# A nanobody against a bacterial TonB C-terminal domain

The surface covered by this nanobody comprised an exposed β-strand, the helix beside it and neighboring loops on a bacterial TonB C-terminal domain-containing protein.

Target sequence: MTHLEPAMLLHRVEPVYPPLMHQIHRAGRVELRAVISTDGTIQSLQIVGGDPGFYPSAIEAVQQWRYRPTILNGQPVEVETYITVIYQLQ

Starting nanobody: QVQLAESGGGLVQAGGSLRLSCAASGRTEDIFTMGWFRQAPGKERDFVAGIYWDSDTAYYADSVKGRFTITRDNYKNTLYLQMDSLKPEDTAVYYCKGFVYNPRLNRFEAVWGQGTLVTVSS

Residues are numbered sequentially along each chain, without an antibody numbering scheme, and all mutations were in the binder. The structures were computed predictions, and every outcome came from evaluating their interfaces rather than from measurement.

At the start, the binder's CDR3 ran along the target strand at Gln43 to Gln46, while CDR1 and CDR2 met the helix at Pro56, Ile59 and Glu60. Framework residues formed salt bridges with the target's Asp39 and Arg66.

## The helix face and the adjoining strand

The first variant, Y59F, removed the hydroxyl from a CDR2 tyrosine that rested against the target's Glu60. The modelled interface deteriorated sharply, and the binder could no longer be placed reliably. With the ring retained, the loss suggested that the hydroxyl mattered on this polar stretch of helix.

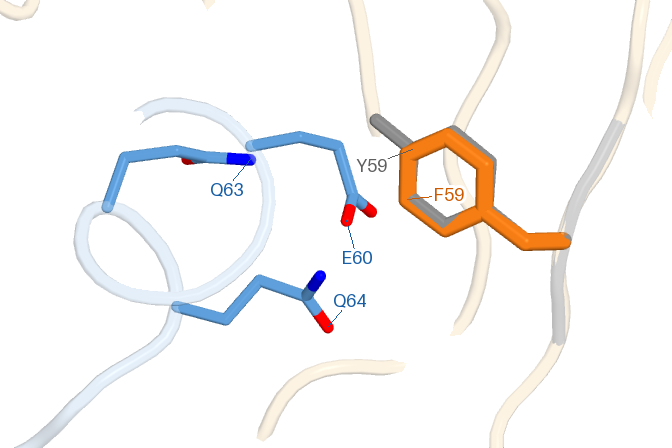
Y59F laid onto the earlier design's pose near target Glu60, Gln63 and Gln64, with the old side chain gray, the new one orange and target residues blue. Each close-up shows one of several predicted models, with close polar atoms joined by dashes; only those that persist from model to model count as bonds in the text.

F108L changed a CDR3 residue whose backbone hydrogen-bonded to that of the target's Leu45 and whose ring lay on Ile59. This variant ranked worse than the starting design and had no dependable pose. Leucine is also hydrophobic, but it may have covered too little of the nonpolar patch between strand and helix.

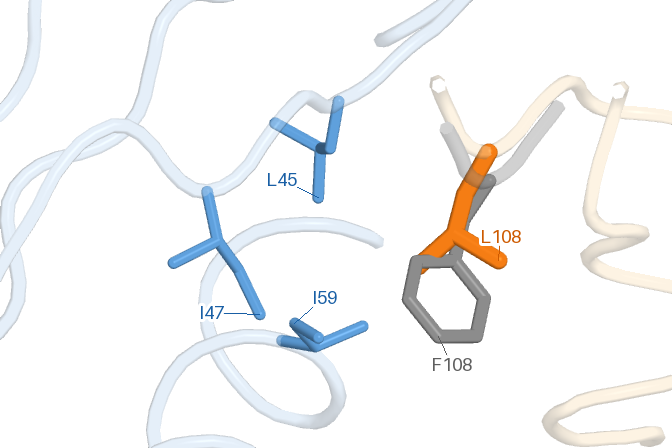
F108L beside target Leu45, Ile47 and Ile59.

In F32L+N106Y+E109D, the original Phe32 sat on the target's Pro56 and Ile59, while Asn106 only grazed Gln46, and Glu109 brushed Gln43 and Ser44. The combination was a poorer predicted binder. Its placement was uncertain, and no single mutation could be blamed.

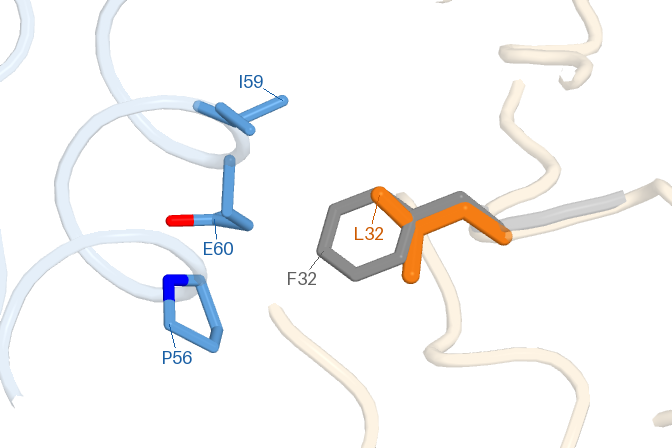
F32L laid onto the earlier design's pose near target Pro56, Ile59 and Glu60.

N106T+F108H+A110L altered the binder's Asn106 and Phe108 together with Ala110, which nestled against the target's Gln43 and paired with its backbone. The change was computed to be unfavorable, leaving the binding mode unresolved. A more polar ring at 108 or extra bulk at 110 might have disturbed the strand pairing, but the effects were not separable.

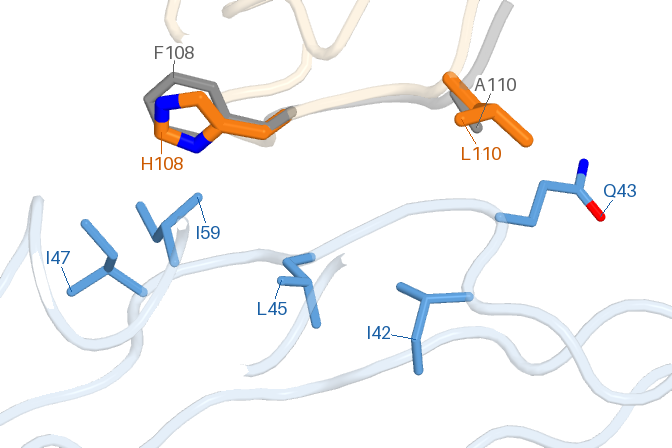
F108H and A110L with target Ile42, Gln43, Leu45, Ile47 and Ile59.

F108M exchanged the ring lying on the target's Ile59 for a flexible hydrophobic chain. It was predicted to bind worse, again without a trustworthy pose. Together with the leucine result, this suggested that the patch needed phenylalanine's broad, flat shape as well as its hydrophobicity.

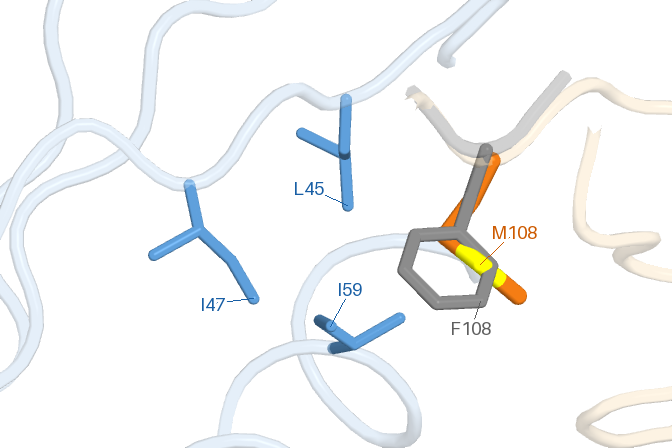
F108M near target Leu45, Ile47 and Ile59.

F32Y added a hydroxyl to the CDR1 ring covering the target's Pro56 and Ile59. The variant ranked worse, and its orientation was unclear. Neither of those side chains can hydrogen-bond, so the hydroxyl may have crowded the site or been buried without a partner.

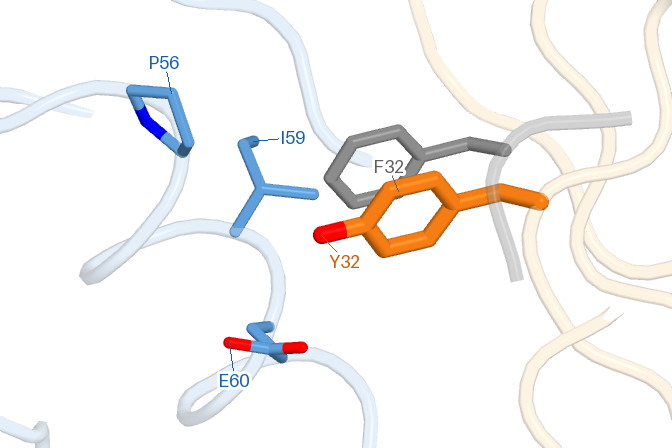
F32Y against target Pro56, Ile59 and Glu60.

Y52W+K97N+F99L involved both sides of the site. The binder's Tyr52 had leaned on the target's Glu60, Lys97 had hydrogen-bonded to the backbone of Gln63, and Phe99 had touched Ser44, Leu45, Ile59 and Gln63. Predicted binding was far worse, and no convincing complex emerged. Asparagine may have been too short to replace lysine, though any of the mutations could have contributed.

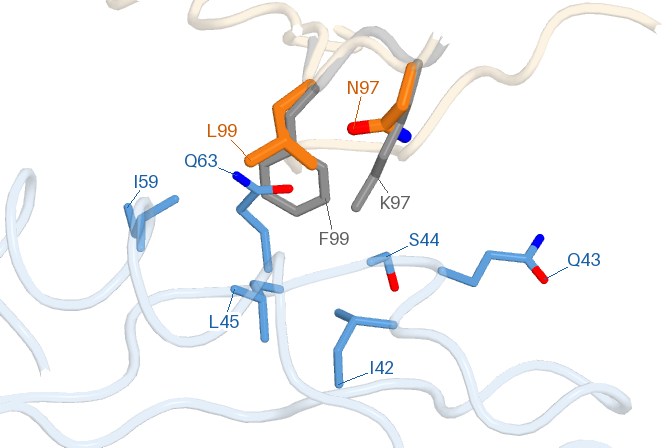
F99L and K97N laid onto the earlier design's pose near target Ile42, Gln43, Ser44, Leu45, Ile59 and Gln63.

F99L was then made alone, replacing the ring that spanned the target's strand and helix. It too was a much poorer predicted binder with no reliable placement, so this mutation could have sufficed for the preceding loss. Leucine's short, branched side chain perhaps fitted poorly in the groove beside Gln63.

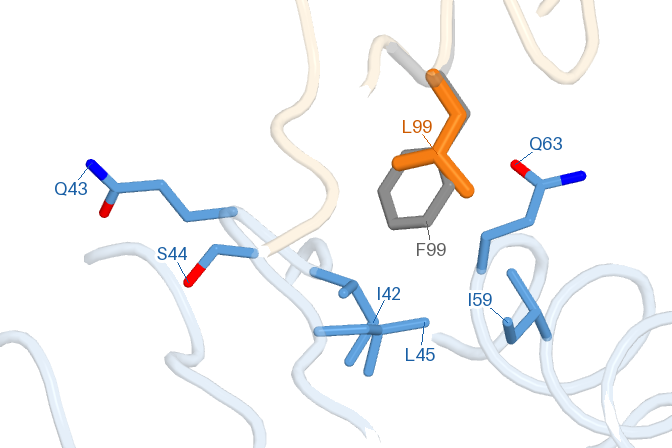
F99L among target Ile42, Gln43, Ser44, Leu45, Ile59 and Gln63.

Y59L put an aliphatic side chain where tyrosine had met the target's Glu60. The modelled interface deteriorated and the pose became uncertain. Like phenylalanine, leucine offered no polar group to the helix, although the structures did not explain why its penalty was smaller.

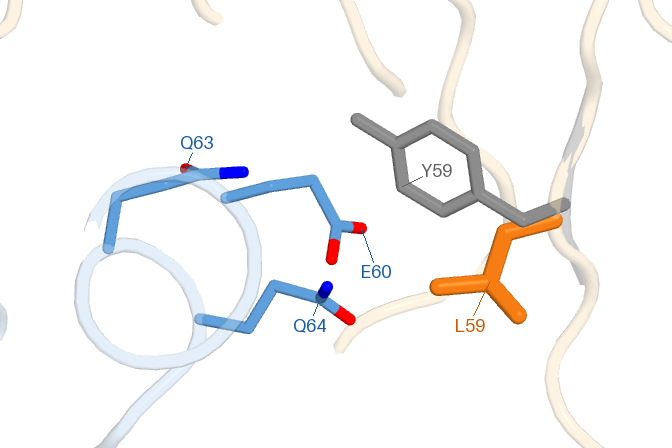
Y59L laid onto the earlier design's pose beside target Glu60, Gln63 and Gln64.

## CDR3 along the strand and its neighbors on the helix

E109D, on its own this time, shortened an acidic side chain that had only skimmed the target's Gln43 and Ser44. It ranked better and became the best design so far, the basis for the following variants. Asp109 itself still made little contact. Elsewhere, however, the binder's Leu105 gained a backbone hydrogen bond to Gln46, Asn106 paired with the backbone of Ile47, and Tyr59 reached Gln64. The benefit was probably indirect, with the shorter residue letting CDR3 settle along more of the strand.

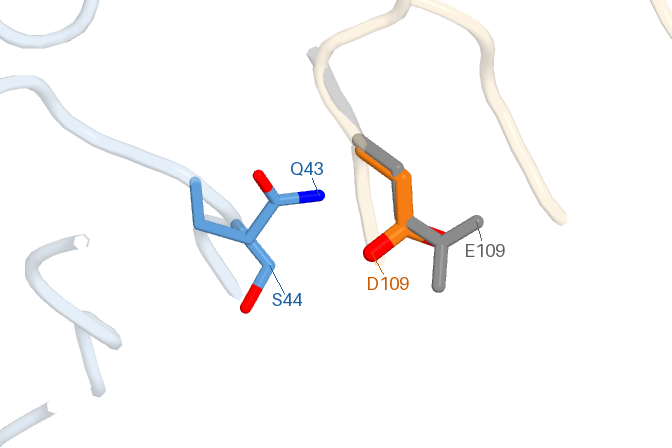
E109D next to target Gln43 and Ser44.

F32N+Y52N+R107H replaced the binder's rings on the target's Pro56, Ile59 and Glu60, along with an arginine lying across Ser44 and Gln46. The set was computed to be strongly unfavorable and gave no credible pose. Smaller side chains may have left both helix and strand poorly covered, but their individual roles were unknown.

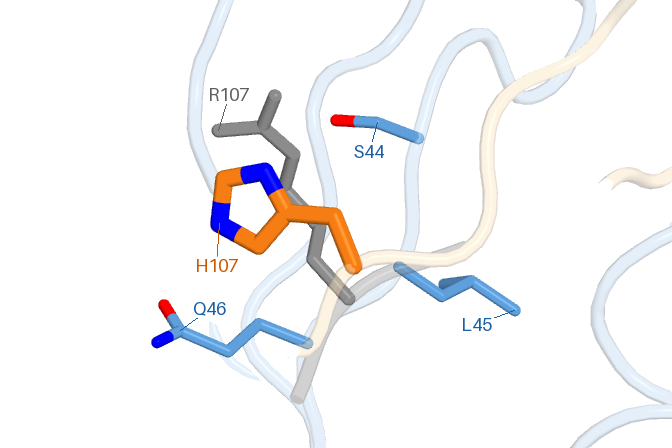
R107H beside target Ser44, Leu45 and Gln46.

F108L was repeated in the Asp109 background, where the binder's Phe108 touched the target's Ile47 as well as Ile59. It ranked far worse than the best design so far, with its position on the target undetermined. The ring's wider contact in this background may have made it costlier to lose.

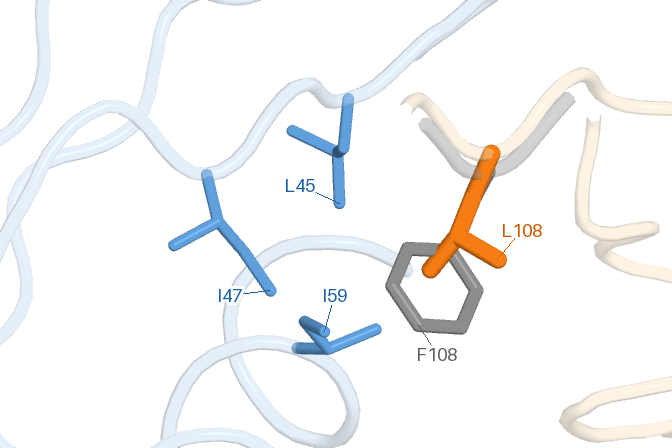
F108L with target Leu45, Ile47 and Ile59.

F99M substituted an unbranched chain for the ring contacting the target's Ser44, Leu45, Ile59 and Gln63. Predicted binding was essentially unchanged, and the mutation was not adopted at this stage. Met99 kept only the Gln63 contact, while the binder's Thr33 gained a hydrogen bond to Glu60. An aromatic ring was apparently dispensable here, and methionine's flexibility may have allowed a fit that leucine could not achieve.

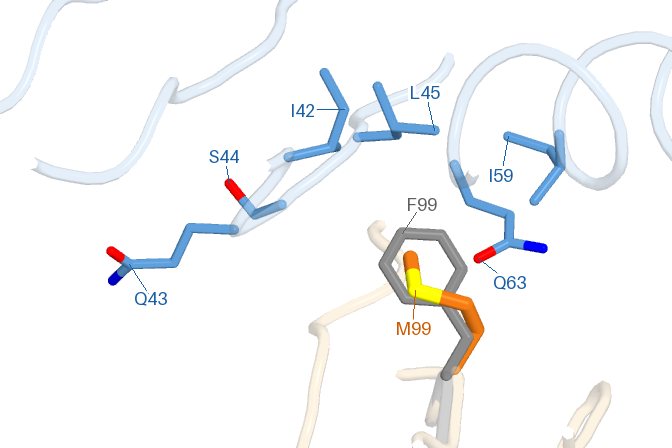
F99M near target Ile42, Gln43, Ser44, Leu45, Ile59 and Gln63.

Y59F+N106L+F108L changed the tyrosine on the target's Glu60 and Gln64, the asparagine paired with Ile47, and the ring on Ile47 and Ile59. The modelled interface deteriorated greatly, and no pose could be trusted. Y59F and F108L had each been unfavorable alone, so the result said little about N106L.

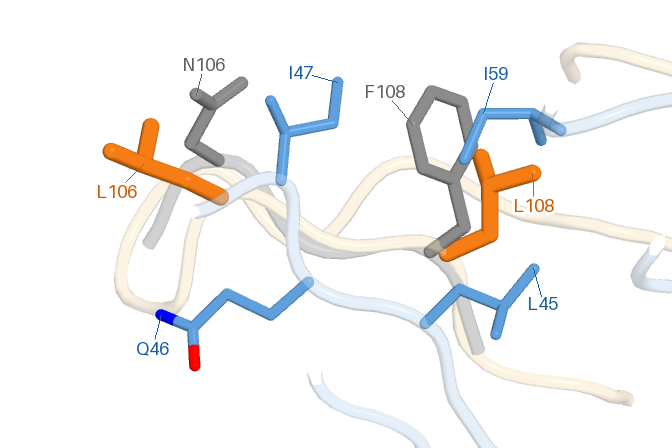
F108L and N106L laid onto the earlier design's pose near target Leu45, Gln46, Ile47 and Ile59.

Y59D introduced a short acid in place of the ring on the target's Glu60 and Gln64. This was a far poorer predicted binder. Asp59 made only glancing contact with the target's Val13 and Gln64, and the binder's Asn106 and Phe108 both lost their contacts with Ile47. Polarity alone was evidently insufficient: aspartate lacked tyrosine's reach and may have been repelled by Glu60.

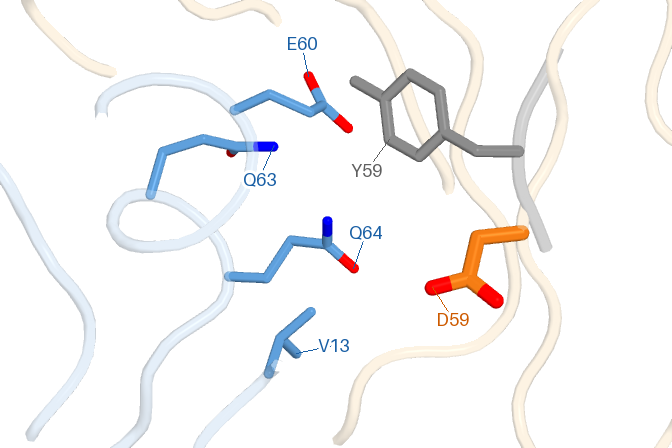
Y59D with target Val13, Glu60, Gln63 and Gln64.

N106T altered only the CDR3 residue whose backbone paired with the target's Ile47. It ranked much worse. Thr106 made a backbone hydrogen bond to Gln46 instead, and contacts were lost between the binder's Tyr59 and Gln64, Lys97 and Gln63, and Arg107 and Ser44. Asparagine adopts backbone angles that β-branched threonine disfavors, so a reshaped loop may have shifted the whole binder.

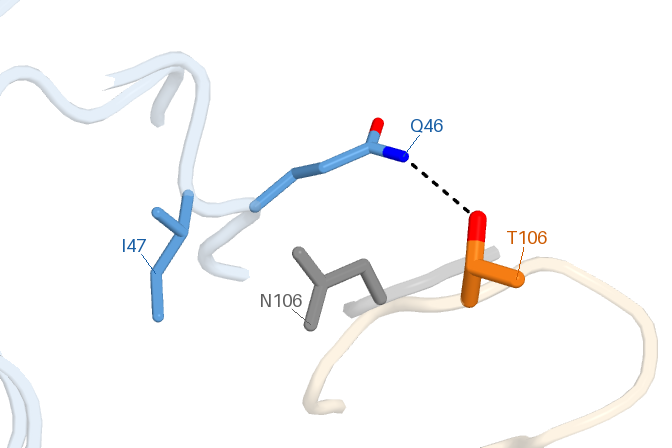
N106T beside target Gln46 and Ile47.

A110F placed a large ring at the alanine that sat against the target's Gln43 and hydrogen-bonded to it through the backbone. The variant was predicted to bind far worse and could not be positioned with confidence. The closely paired backbones probably left little room for bulk, consistent with the earlier combination containing A110L.

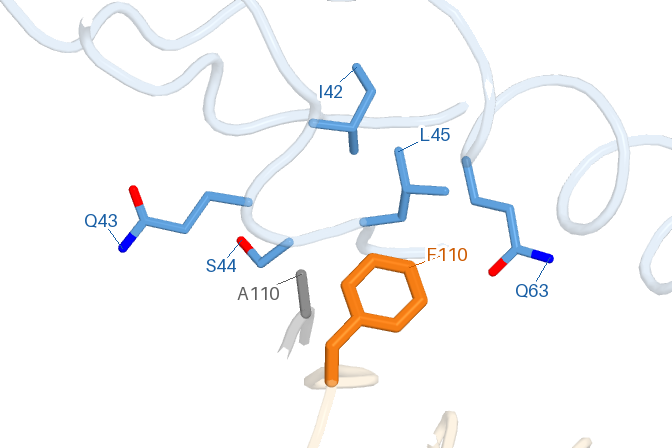
A110F near target Ile42, Gln43, Ser44, Leu45 and Gln63.

## Glu60 and Gln63 on the target helix

Y52R put a positive charge at the CDR2 position where tyrosine had rested on the target's Glu60. The modelled interface improved greatly, and this became the best design so far, carrying Y52R with E109D. Arg52 preserved the packing and added a salt bridge to Glu60. Its long chain and charged tip likely complemented the carboxylate better than the neutral ring had.

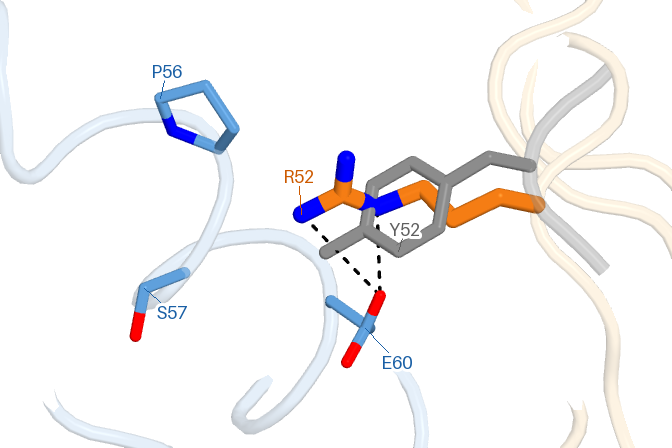
Y52R with target Pro56, Ser57 and Glu60.

M34V+K97R+F99M was built on that design. The binder's Met34 had no persistent target contact, Lys97 hydrogen-bonded to the target's Gln63, including its backbone, and Phe99 touched Ile42, Leu45, Ile59 and Gln63. The combination was computed to be favorable, and all three mutations were kept. Val34 remained out of steady contact, Arg97 maintained the hydrogen bonding, and Met99 touched only Gln63, while Ala110 lost a backbone hydrogen bond to Gln43 but stayed paired with it. These contacts did not explain the gain. F99M had been neutral in an earlier background, and none of the three could be credited individually.

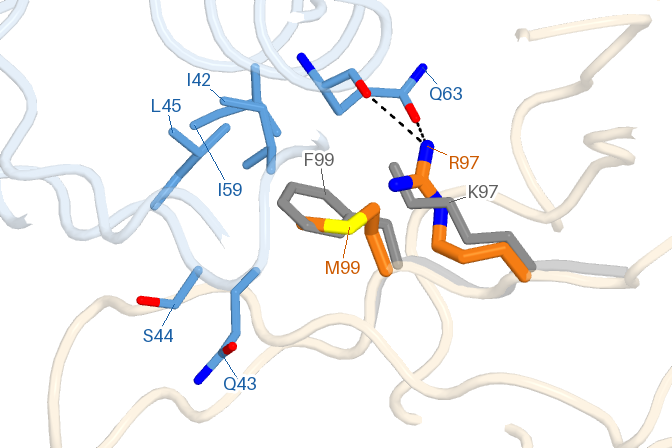
F99M and K97R near target Ile42, Gln43, Ser44, Leu45, Ile59 and Gln63.

## The complete interface

The best design overall was M34V+Y52R+K97R+F99M+E109D. It was a far better predicted binder than the starting nanobody, with a confidently modelled interface.

Final sequence: QVQLAESGGGLVQAGGSLRLSCAASGRTEDIFTVGWFRQAPGKERDFVAGIRWDSDTAYYADSVKGRFTITRDNYKNTLYLQMDSLKPEDTAVYYCRGMVYNPRLNRFDAVWGQGTLVTVSS

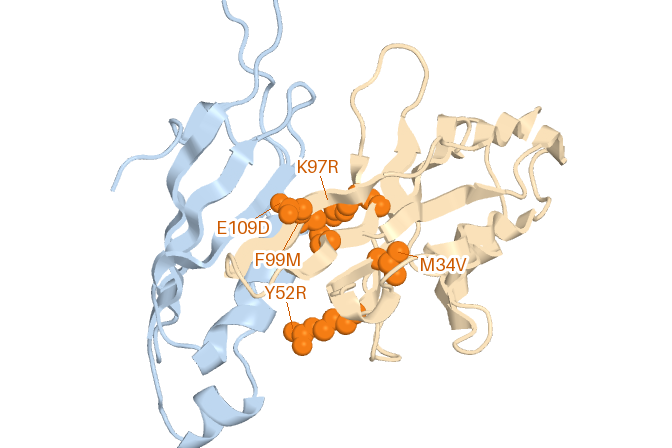
The whole final complex, with the target pale blue, the binder pale orange and side chains that differ from the start as orange spheres.

Along the target strand, the predictions favored backbone pairing with Gln43, Leu45 and Ile47 through binder positions 110, 108 and 106. This went with a small alanine at 110, asparagine at 106 and aspartate at 109, while a large ring at 110 or threonine at 106 was disfavored. The target's nonpolar Ile47, Ile59 and Pro56 were best covered by phenylalanines at 108 and 32. Aliphatic replacements at 108 and an added hydroxyl at 32 ranked worse.

On the polar part of the helix, the predictions favored arginine at binder position 52 opposite Glu60, and tyrosine at 59, which finally lay on Glu60 and Gln64 and hydrogen-bonded to Gln63. Purely nonpolar side chains and a short acid at 59 were changes to avoid. Gln63 was also served by a long hydrogen-bond donor at 97, lysine or arginine, and by phenylalanine or methionine at 99, but not leucine. The framework salt bridges, from binder Glu44 and Asp46 to the target's Arg66 and from Arg45 to Asp39, were present in both the starting and final models but were never tested by mutation.